Side-chain swaps in an antibody Fv modelled against a WYL domain protein

The target is a WYL domain-containing protein from Asticcacaulis: MAEAPQASSTRNVEHEQALCQAIIAGVQVILRYEDGKNERTFEPFAVYYTAKDRSRVSVSGVQVRDSAKPIGPSTPQAFDVAKITRITITSKKFKPDPRFTPTDRLYANGIICYAKV

The starting Fv, with its heavy chain (HC) and light chain (LC) each numbered sequentially, is: VH: QVQLVQSGAEVKKPGASVKVSCKASGYTFTKRPIHWVRQAPGQGLEWMGTISPKYNFPNYAQKFQGRVSMTRDTSTSTVYMELSSLRYEDTAVYYCARGLDYPDGEYSVGQLFALAYWGQGTLVTVSS VL: QSVLTQPASVSGSPGQSITISCTGTSSDVGNLEFVSWYQQHPGKAPKLMIYEVSKRPSGVSSRFSGSKSGNTASLTISGLQAEDEADYYCFSIIQGEGAVFGGGTKLTVL

Co-folded model of the target and the binder:
């Protein structure tokens, strides 16, 4: 059985580039993920490949809010960019968590863009 | 064939505003950010900011924050740069620029900021 | 005052090699992985010569090469020719801010 193509229709390159622009600008984003209608306020660190053939891309960072939950502590998160259904780029600046490093094994398949701390 | 065609030269008085346009053709307008770069006479290049057209998302250099506005009209594939409260030192050639070509899905952020395509430039003169 | 420092001028004779440096001076400057270099002749728009440190776009002579070491990127022009006389700029992404050009270097061919 031929493997389904991992062409541009599987990756959302426009979302990847928008996240990279937000990372470069150092601003929070609001995103919706999969079937959820809740909005997640997210501080992105890196957009990176999760497959060696570069067919899958994720974004790592810190989720600071979830509209479906009471206000609570920020949590580390990673999202499959293809499963993000909406991105809103805000003007709210943030400083990246200083524990972030682009040499982490999480990024072993390659980084598209990242926040230097 | 990628082309960036800018509006014509402008003469403005101090304190006024100027709005320069940049019409893009030869590629999918919403897929590439557009940068604005200026150059005062006898001076170096100065990055002013970028706009991501699909998301209407500008990112401004700190020096221009508060005085610059970058917008777009997707129906005409045109970006605009407006600079307000003009001063004599704002006299410059203003360029729009776009990053390097790449196959879909095989980009890097370095290519988005590798300014391969430039408009012809727009001279803005600020004088009394 | 750019966070990317270039020498104001460099000179060389035809046939020689010259190197133009571009040094980051702030912890907010990236590691120069995305530095690009531009050539500008008087009255013309800049031309992209090198991107991502060492890559040449199509149509740029192999006499132009790029490298980096630490926080310093370098543009090297070998076999110097009269038409290489121009201004040269480095350009890099600045994390959390956007991007910046270096101050520029005037290359004179003697």
């Amino acid at each position: 059985m031929a493997e389904a193509p991992q062409a541009s229709s599987t990756r959302n390159v426009e979302h990847e580039q928008a996240l990279c622009q937000a990372i470069i600008a150092g601003v929070q984003v609001i995103l919706r993920y999969e079937d959820g209608k809740n909005e997640r306020t997210f501080e992105p660190f890196a957009v990176y490949y999760t497959a060696k053939d570069r067919s899958r891309v994720s974004v790592s960072g810190v989720q600071v809010r979830d509209s479906a939950k009471p206000i609570g502590p920020s949590t580390p998160q990673a999202f499959d960019v293809a499963k993000i259904t909406r991105i809103t780029i805000t003007s709210k600046k943030f400083k990246p968590d200083p524990r972030f490093t682009p040499t982490d094994r999480l990024y072993a398949n390659g980084i598209i863009c990242y926040a230097k701390v | 064939q990628v082309q960036l065609v800018q509006s014509g030269a402008e003469v403005k008085k101090p304190g006024a505003s100027v709005k320069v346009s940049c019409k893009a053709s030869g590629y999918t307008f919403t897929k590439r950010p557009i940068h604005w770069v200026r150059q005062a006479p006898g001076q170096g290049l100065e990055w002013m900011g970028t706009i991501s057209p699909k998301y209407n998302f500008p990112n401004y250099a700190q020096k221009f924050q508060g005085r610059v506005s970058m917008t777009r009209d997707t129906s005409t594939s045109t970006v605009y740069m407006e600079l307000s409260s003009l001063r004599y030192e704002d006299t410059a050639v203003y360029y729009c620029a776009r990053g390097l070509d790449y196959p879909d899905g095989e980009y890097s952020v370095g290519q988005l900021f590798a300014l391969a395509y430039w408009g012809q430039g727009t001279l803005v003169t600020v004088s009394s | 005052q750019s966070v990317l420092t270039q020498p104001a001028s460099v000179s060389g004779s035809p046939g020689q090699s010259i190197t133009i440096s571009c040094t980051g001076t702030s912890s907010d400057v990236g590691n120069l992985e995305f530095v690009s270099w531009y050539q500008q002749h008087p009255g013309k728009a800049p031309k992209l010569m090198i991107y991502e440190v060492s890559k040449r776009p199509s149509g740029v002579s192999s006499r132009f090469s790029g490298s980096k070491s630490g926080n310093t990127a370098s543009l090297t022009i070998s076999g110097l020719q009269a038409e290489d006389e121009a201004d040269y700029y480095c350009f890099s992404i600045i994390q959390g801010e956007g991007a910046v050009f270096g101050g520029g270097t005037k290359l004179t061919v003697l």

Nothing here is measured in a laboratory; every structure and every effect on binding is a computed prediction.

Mutant 1. HC Phe57Lys replaces a CDR-H2 ring that rests on target Ala25, Val27 and Ile89. After this swap, the binder likely binds far more loosely. No reliable complex emerges. All three partners are nonpolar, so a flexible, charged side chain is probably a poor substitute for the ring. The starting Fv remains the working design.

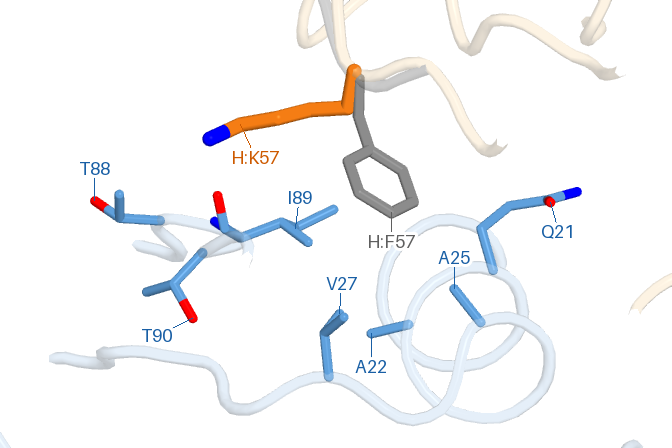
HC Phe57Lys is overlaid near target Ala25, Val27 and Ile89, with the old side chain gray, the new one orange and target residues blue. The close-ups each come from a single predicted structure, whose polar contacts are dashed; the discussion ignores those that don't recur across predictions.

Mutant 2. Consider HC Tyr102Leu with HC Phe113Leu, both in CDR-H3. The tyrosine hydrogen-bonds to target Gln17, and the phenylalanine lies against target Ile24. Relative to the working design, predicted affinity is sharply lowered, and the binder cannot be placed with confidence. Leucine offers neither a polar group nor a broad, flat face, but either swap could be responsible. Both are dropped.

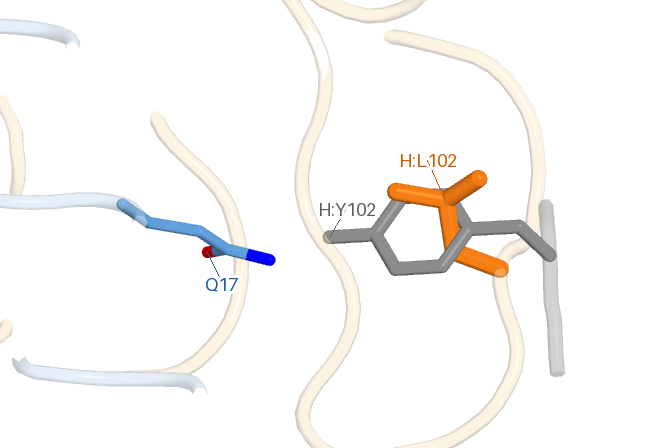
HC Tyr102Leu is overlaid beside target Gln17.

Mutant 3. HC Tyr55Phe removes the hydroxyl from a ring touching target Ala18 and Ile89, while LC Val29Asp changes a CDR-L1 residue with no lasting target contact. The binding outlook is likely strongly negative, with no dependable binding geometry. The hydroxyl may matter, or the new charge may disturb the LC loop; the pair cannot distinguish these possibilities. Neither swap is kept.

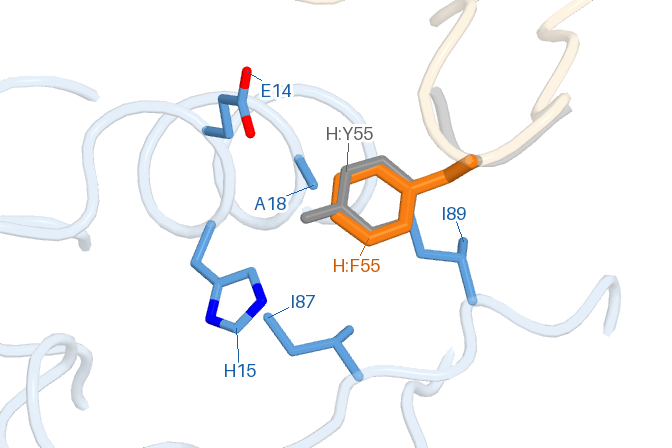
HC Tyr55Phe is shown with target Glu14, His15, Ala18 and Ile89.

Mutant 4. LC Gly98Asn adds a side chain at a CDR-L3 position that only grazes target Ile24. Introducing it is predicted to lower binding greatly, leaving the complex poorly defined. The backbones of nearby LC Gly96 and Glu97 hydrogen-bond to that of target Ile24, and the loop may need glycine's small size or flexibility to present them. Glycine stays.

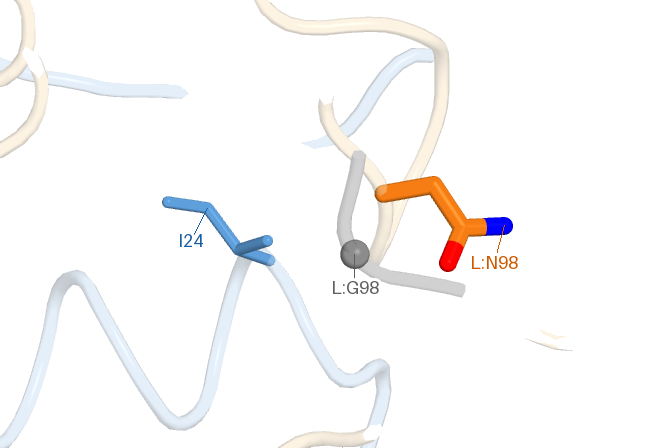
LC Gly98Asn is shown beside target Ile24.

Mutant 5. HC Ser108Thr adds a methyl group to a CDR-H3 residue that makes no consistent contact with the target. When it is applied, binding should strengthen. The threonine brushes target Ile111 and Ile112. Elsewhere, HC Tyr55 leaves target Ile89 for Glu14 and His15, hydrogen-bonding to the latter, while HC Lys54 loses its salt bridge to target Glu14. The threonine's own contacts are slight, so its branched side chain may act by steadying the loop. This becomes the working design.

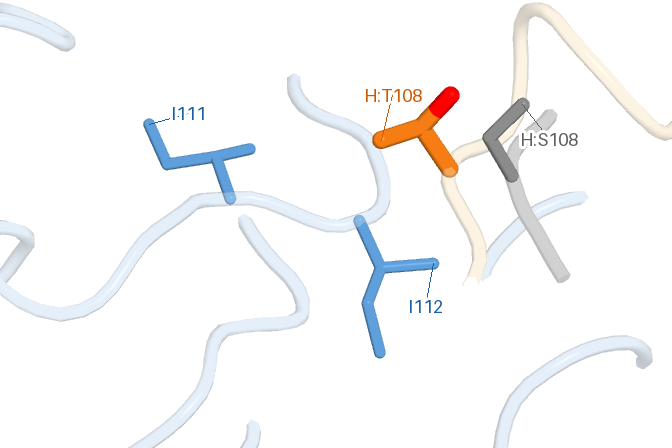
HC Ser108Thr is shown with target Ile111 and Ile112.

Mutant 6. LC Ile93Phe enlarges a CDR-L3 side chain that sits against target Ile24. The variant shows much poorer predicted binding and yields no trustworthy arrangement. Both residues are hydrophobic, so the likely problem is shape: a rigid ring may not fit the space that isoleucine fills. The swap is discarded.

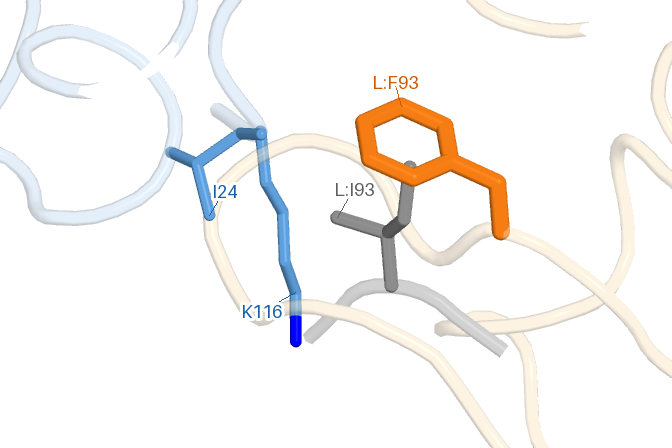
LC Ile93Phe is shown with target Ile24 and Lys116.

Mutant 7. HC Gly105Ala alters a residue whose backbone hydrogen-bonds to target Arg11, and LC Gly98Arg alters the glycine that skims target Ile24. After these swaps, the binder likely binds far more loosely, and its position is unresolved. Mutant 4 suggests that losing LC Gly98 could be enough, leaving the alanine's effect unknown. Both glycines are retained.

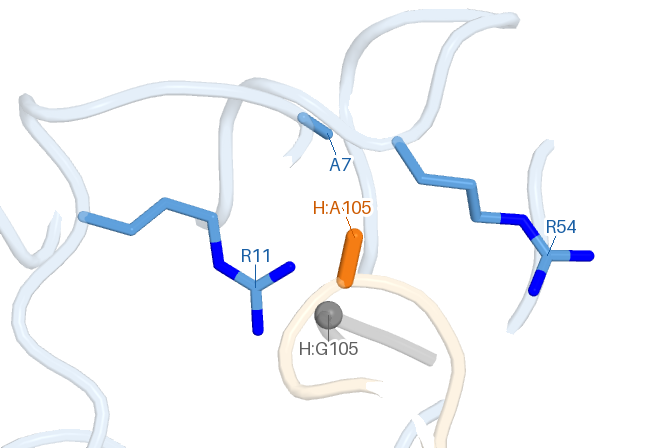
HC Gly105Ala is shown with target Ala7, Arg11 and Arg54.

Mutant 8. Consider HC Ser52Leu with HC Leu100Pro. The serine, in CDR-H2, only just reaches target Gln17, Ala18 and Gln21, and Leu100 has no regular partner on the target. Relative to the working design, predicted affinity is raised. The new leucine settles against target Ala18 and Gln21, while the proline stays clear. LC Asn31 gains a hydrogen bond to target Lys116, though backbone bonds to target Gln17 and Tyr49 are lost. Leucine plausibly fills a gap over the helix, and proline may stiffen CDR-H3, but their contributions are not separated. Both enter the working design.

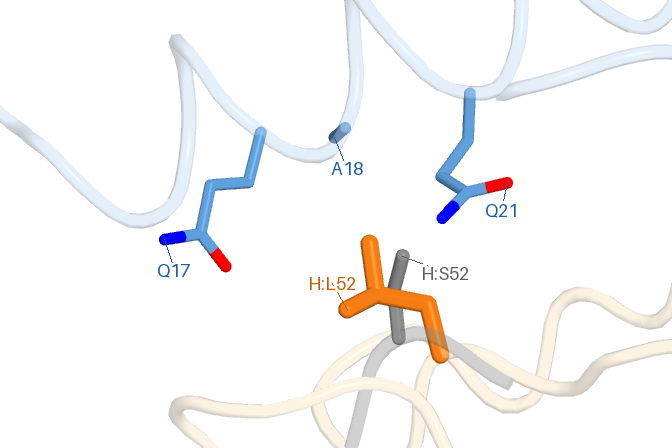
HC Ser52Leu is shown with target Gln17, Ala18 and Gln21.

Mutant 9. HC Leu52Asn puts an amide in place of the leucine covering target Ala18 and Gln21, and HC Leu112Ile reshapes a side chain touching target Gln17. The binding outlook is likely very negative, and no convincing complex forms in the model. Asparagine gives up nonpolar surface, while isoleucine branches closer to the backbone; either could spoil the fit against the helix. Both leucines stay.

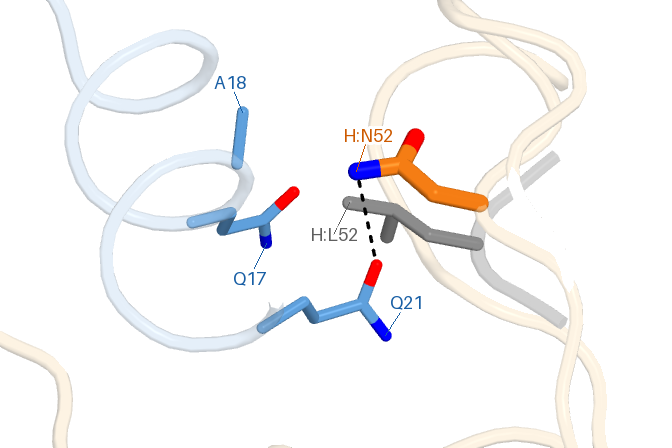
HC Leu52Asn is shown with target Gln17, Ala18 and Gln21.

Mutant 10. HC Tyr102His shortens the aromatic residue that hydrogen-bonds to target Gln17. Introducing it is expected to leave binding about the same. Histidine holds no persistent contact, and HC Leu52 loses touch with target Gln21, but the backbone of HC Lys31 regains a hydrogen bond to target Gln17. The tyrosine's bond thus appears dispensable, perhaps because another partner compensates. With no clear gain, tyrosine is kept.

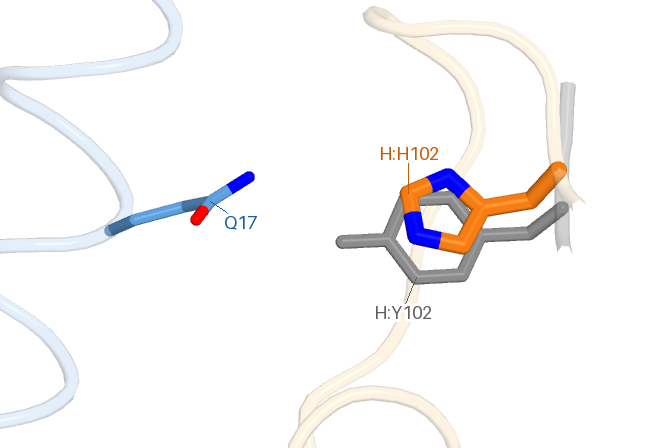
HC Tyr102His is shown beside target Gln17.

Mutant 11. LC Gly96Ser changes a residue whose backbone hydrogen-bonds to the backbone of target Ile24 and to target Lys93. When it is applied, binding should weaken. Serine preserves both bonds, although HC Tyr55 loses its bond to target His15. The local contacts do not explain the decline; strain in the loop is one possibility. The working design is unchanged.

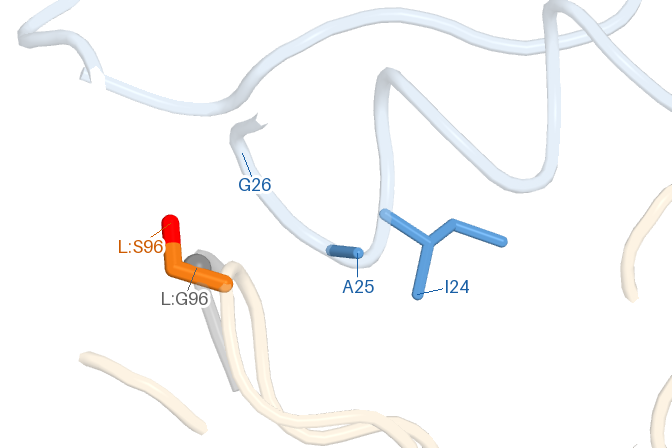
LC Gly96Ser is shown with target Ile24, Ala25 and Gly26.

Mutant 12. HC Tyr55Arg replaces a ring that touches target Glu14, His15 and Ala18 and hydrogen-bonds to His15. It comes with HC Gly105Pro, at the backbone link to target Arg11. The variant shows poorer predicted binding. Arginine forms a salt bridge with target Glu14 and hydrogen bonds to His15 and the Ile87 backbone, and proline keeps the Arg11 link. However, contact with target Ala18 disappears, as do hydrogen bonds to target Gln17 and Lys116. The new polar contacts may not repay these losses, or proline may distort the loop. Neither swap is adopted.

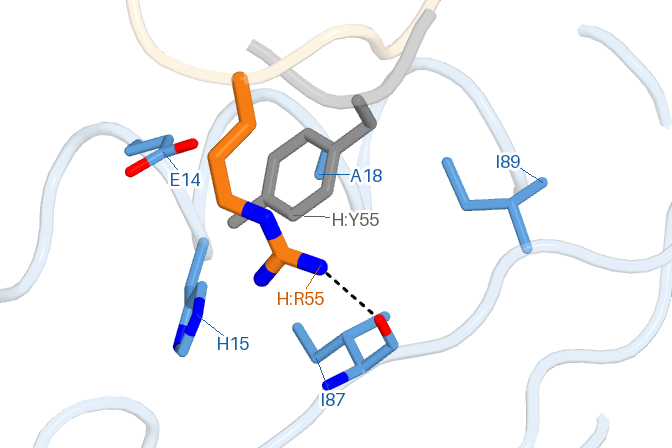
HC Tyr55Arg is shown with target Glu14, His15, Ala18 and Ile87.

Mutant 13. HC Val109Gly removes a side chain lying against target Ile24 and Cys113, and HC Leu112Phe enlarges one touching target Gln17. After these swaps, the binder likely binds much more tightly. The phenylalanine spans target Gln17 and Gln21, while the glycine just grazes target Ile112. HC Asn59 gains hydrogen bonds to the side chain and backbone of target Gln21, and HC Phe57 regains target Ala25, although bonds to target His15 and Glu16 are lost. Removing bulk at one position may let the ring at the other seat against the helix, but neither swap is tested alone. The pair joins the working design.

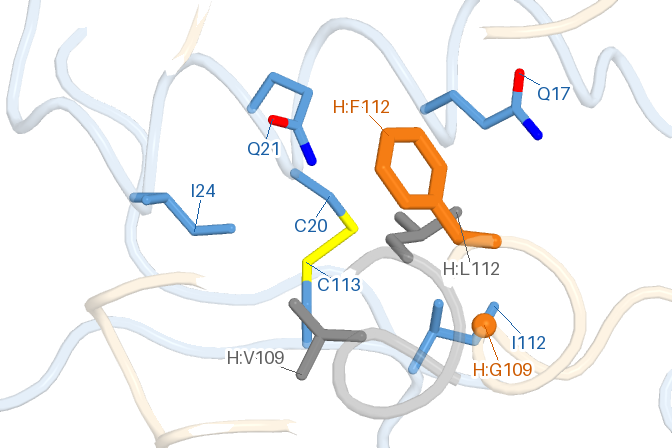
HC Leu112Phe and Val109Gly are shown with target Gln17, Gln21, Ile24, Ile112 and Cys113.

Mutant 14. Consider HC Gly109Ile with HC Phe112Tyr. The glycine scarcely meets target Ile112, and the ring covers target Gln17 and Gln21. Relative to the working design, predicted affinity is greatly lowered. Tyrosine keeps both glutamine contacts, isoleucine reaches target Glu16, and HC Asp104 loses target Val13. Renewed bulk may crowd the loop, or the hydroxyl may be poorly accommodated; the contacts alone hardly account for so large a drop. Both swaps are rejected.

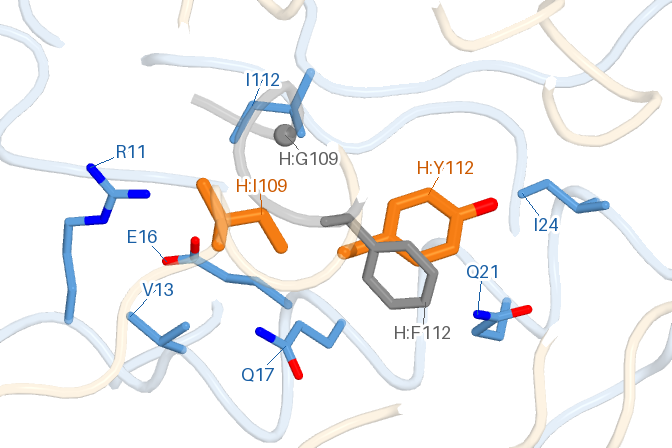
HC Phe112Tyr and Gly109Ile are shown with target Val13, Glu16, Gln17, Gln21 and Ile112.

Mutant 15. HC Phe57Tyr adds a hydroxyl to the ring resting on target Gln21, Ala25 and Ile89, while HC Phe112Leu restores leucine over target Gln17 and Gln21. The binding outlook is likely negative. The binder moves on the target: tyrosine loses Ala25, leucine trades Gln17 for Cys20, and HC Asn59 no longer bonds to Gln21. The salt bridge from LC Asp28 to target Lys116 also breaks. One or both phenylalanines may help hold the binder in register, and both are kept.

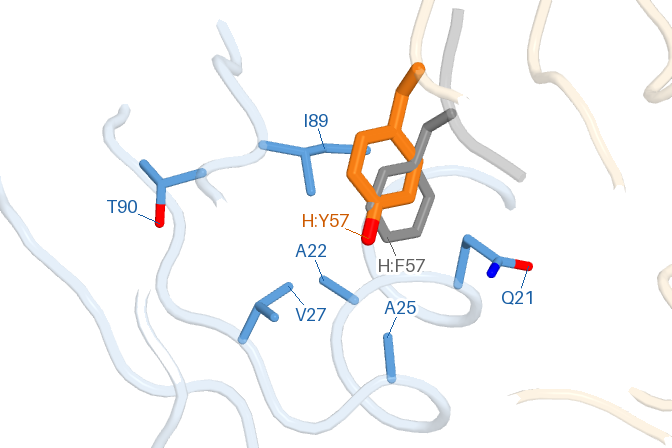
HC Phe57Tyr is shown with target Gln21, Ala25, Val27 and Ile89.

Mutant 16. HC Asp104Glu lengthens a side chain touching target Val13, and HC Thr108Phe enlarges one in faint contact with target Tyr49, Arg54 and Ile112. Introducing them is predicted to lower binding. The binder sits differently, with the glutamate disengaged and the ring only brushing target Arg11 and Val13. HC Gly105 loses its bond to target Arg11, and HC Leu52 and Tyr107 lose target Gln17. The extra bulk of either swap probably displaces CDR-H3. Neither is carried forward.

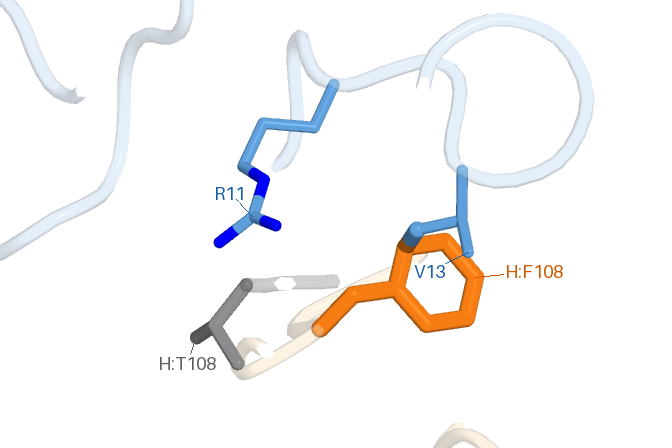
HC Thr108Phe is shown near target Arg11 and Val13, with the old binder overlaid on the new pose.

The best design overall is mutant 13, which carries HC Ser52Leu, Leu100Pro, Ser108Thr, Val109Gly and Leu112Phe with an unchanged LC. Its interface is confidently modelled, and it is predicted to bind far better than the starting Fv. Its sequence is: VH: QVQLVQSGAEVKKPGASVKVSCKASGYTFTKRPIHWVRQAPGQGLEWMGTILPKYNFPNYAQKFQGRVSMTRDTSTSTVYMELSSLRYEDTAVYYCARGPDYPDGEYTGGQFFALAYWGQGTLVTVSS VL: QSVLTQPASVSGSPGQSITISCTGTSSDVGNLEFVSWYQQHPGKAPKLMIYEVSKRPSGVSSRFSGSKSGNTASLTISGLQAEDEADYYCFSIIQGEGAVFGGGTKLTVL

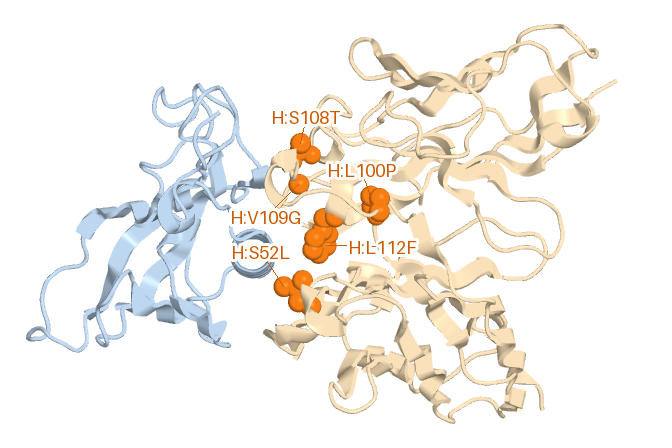
The final complex is shown with the target pale blue, the binder pale orange and the side chains that differ from the start as orange spheres.

The predictions favor a binder that covers the target helix from Val13 to Ala25, especially Gln17, Ala18 and Gln21. Nonpolar HC Leu52 and Phe112 lie over these residues, while the rings of HC Tyr55 and Phe57 reach target Ile89 and HC Tyr107 covers target Val13 and Gln17. Polar partners complete the fit: HC Asn59 for target Gln21, HC Lys54 for target Glu14, LC Asp28 for target Lys116, and the CDR-H3 backbone for target Arg11 and Tyr49. HC position 102 accepts tyrosine or histidine.

They also favor compact loop residues, with threonine at HC 108 and glycine at HC 109, LC 96 and LC 98. The clearest things to avoid are lysine at HC 57, a phenylalanine ring at LC 93, and side chains on those two LC glycines. Polar replacements at HC 52, hydroxyls on the two phenylalanines and added bulk at HC 104, 108 or 109 are also suspect, although that evidence comes only from paired swaps.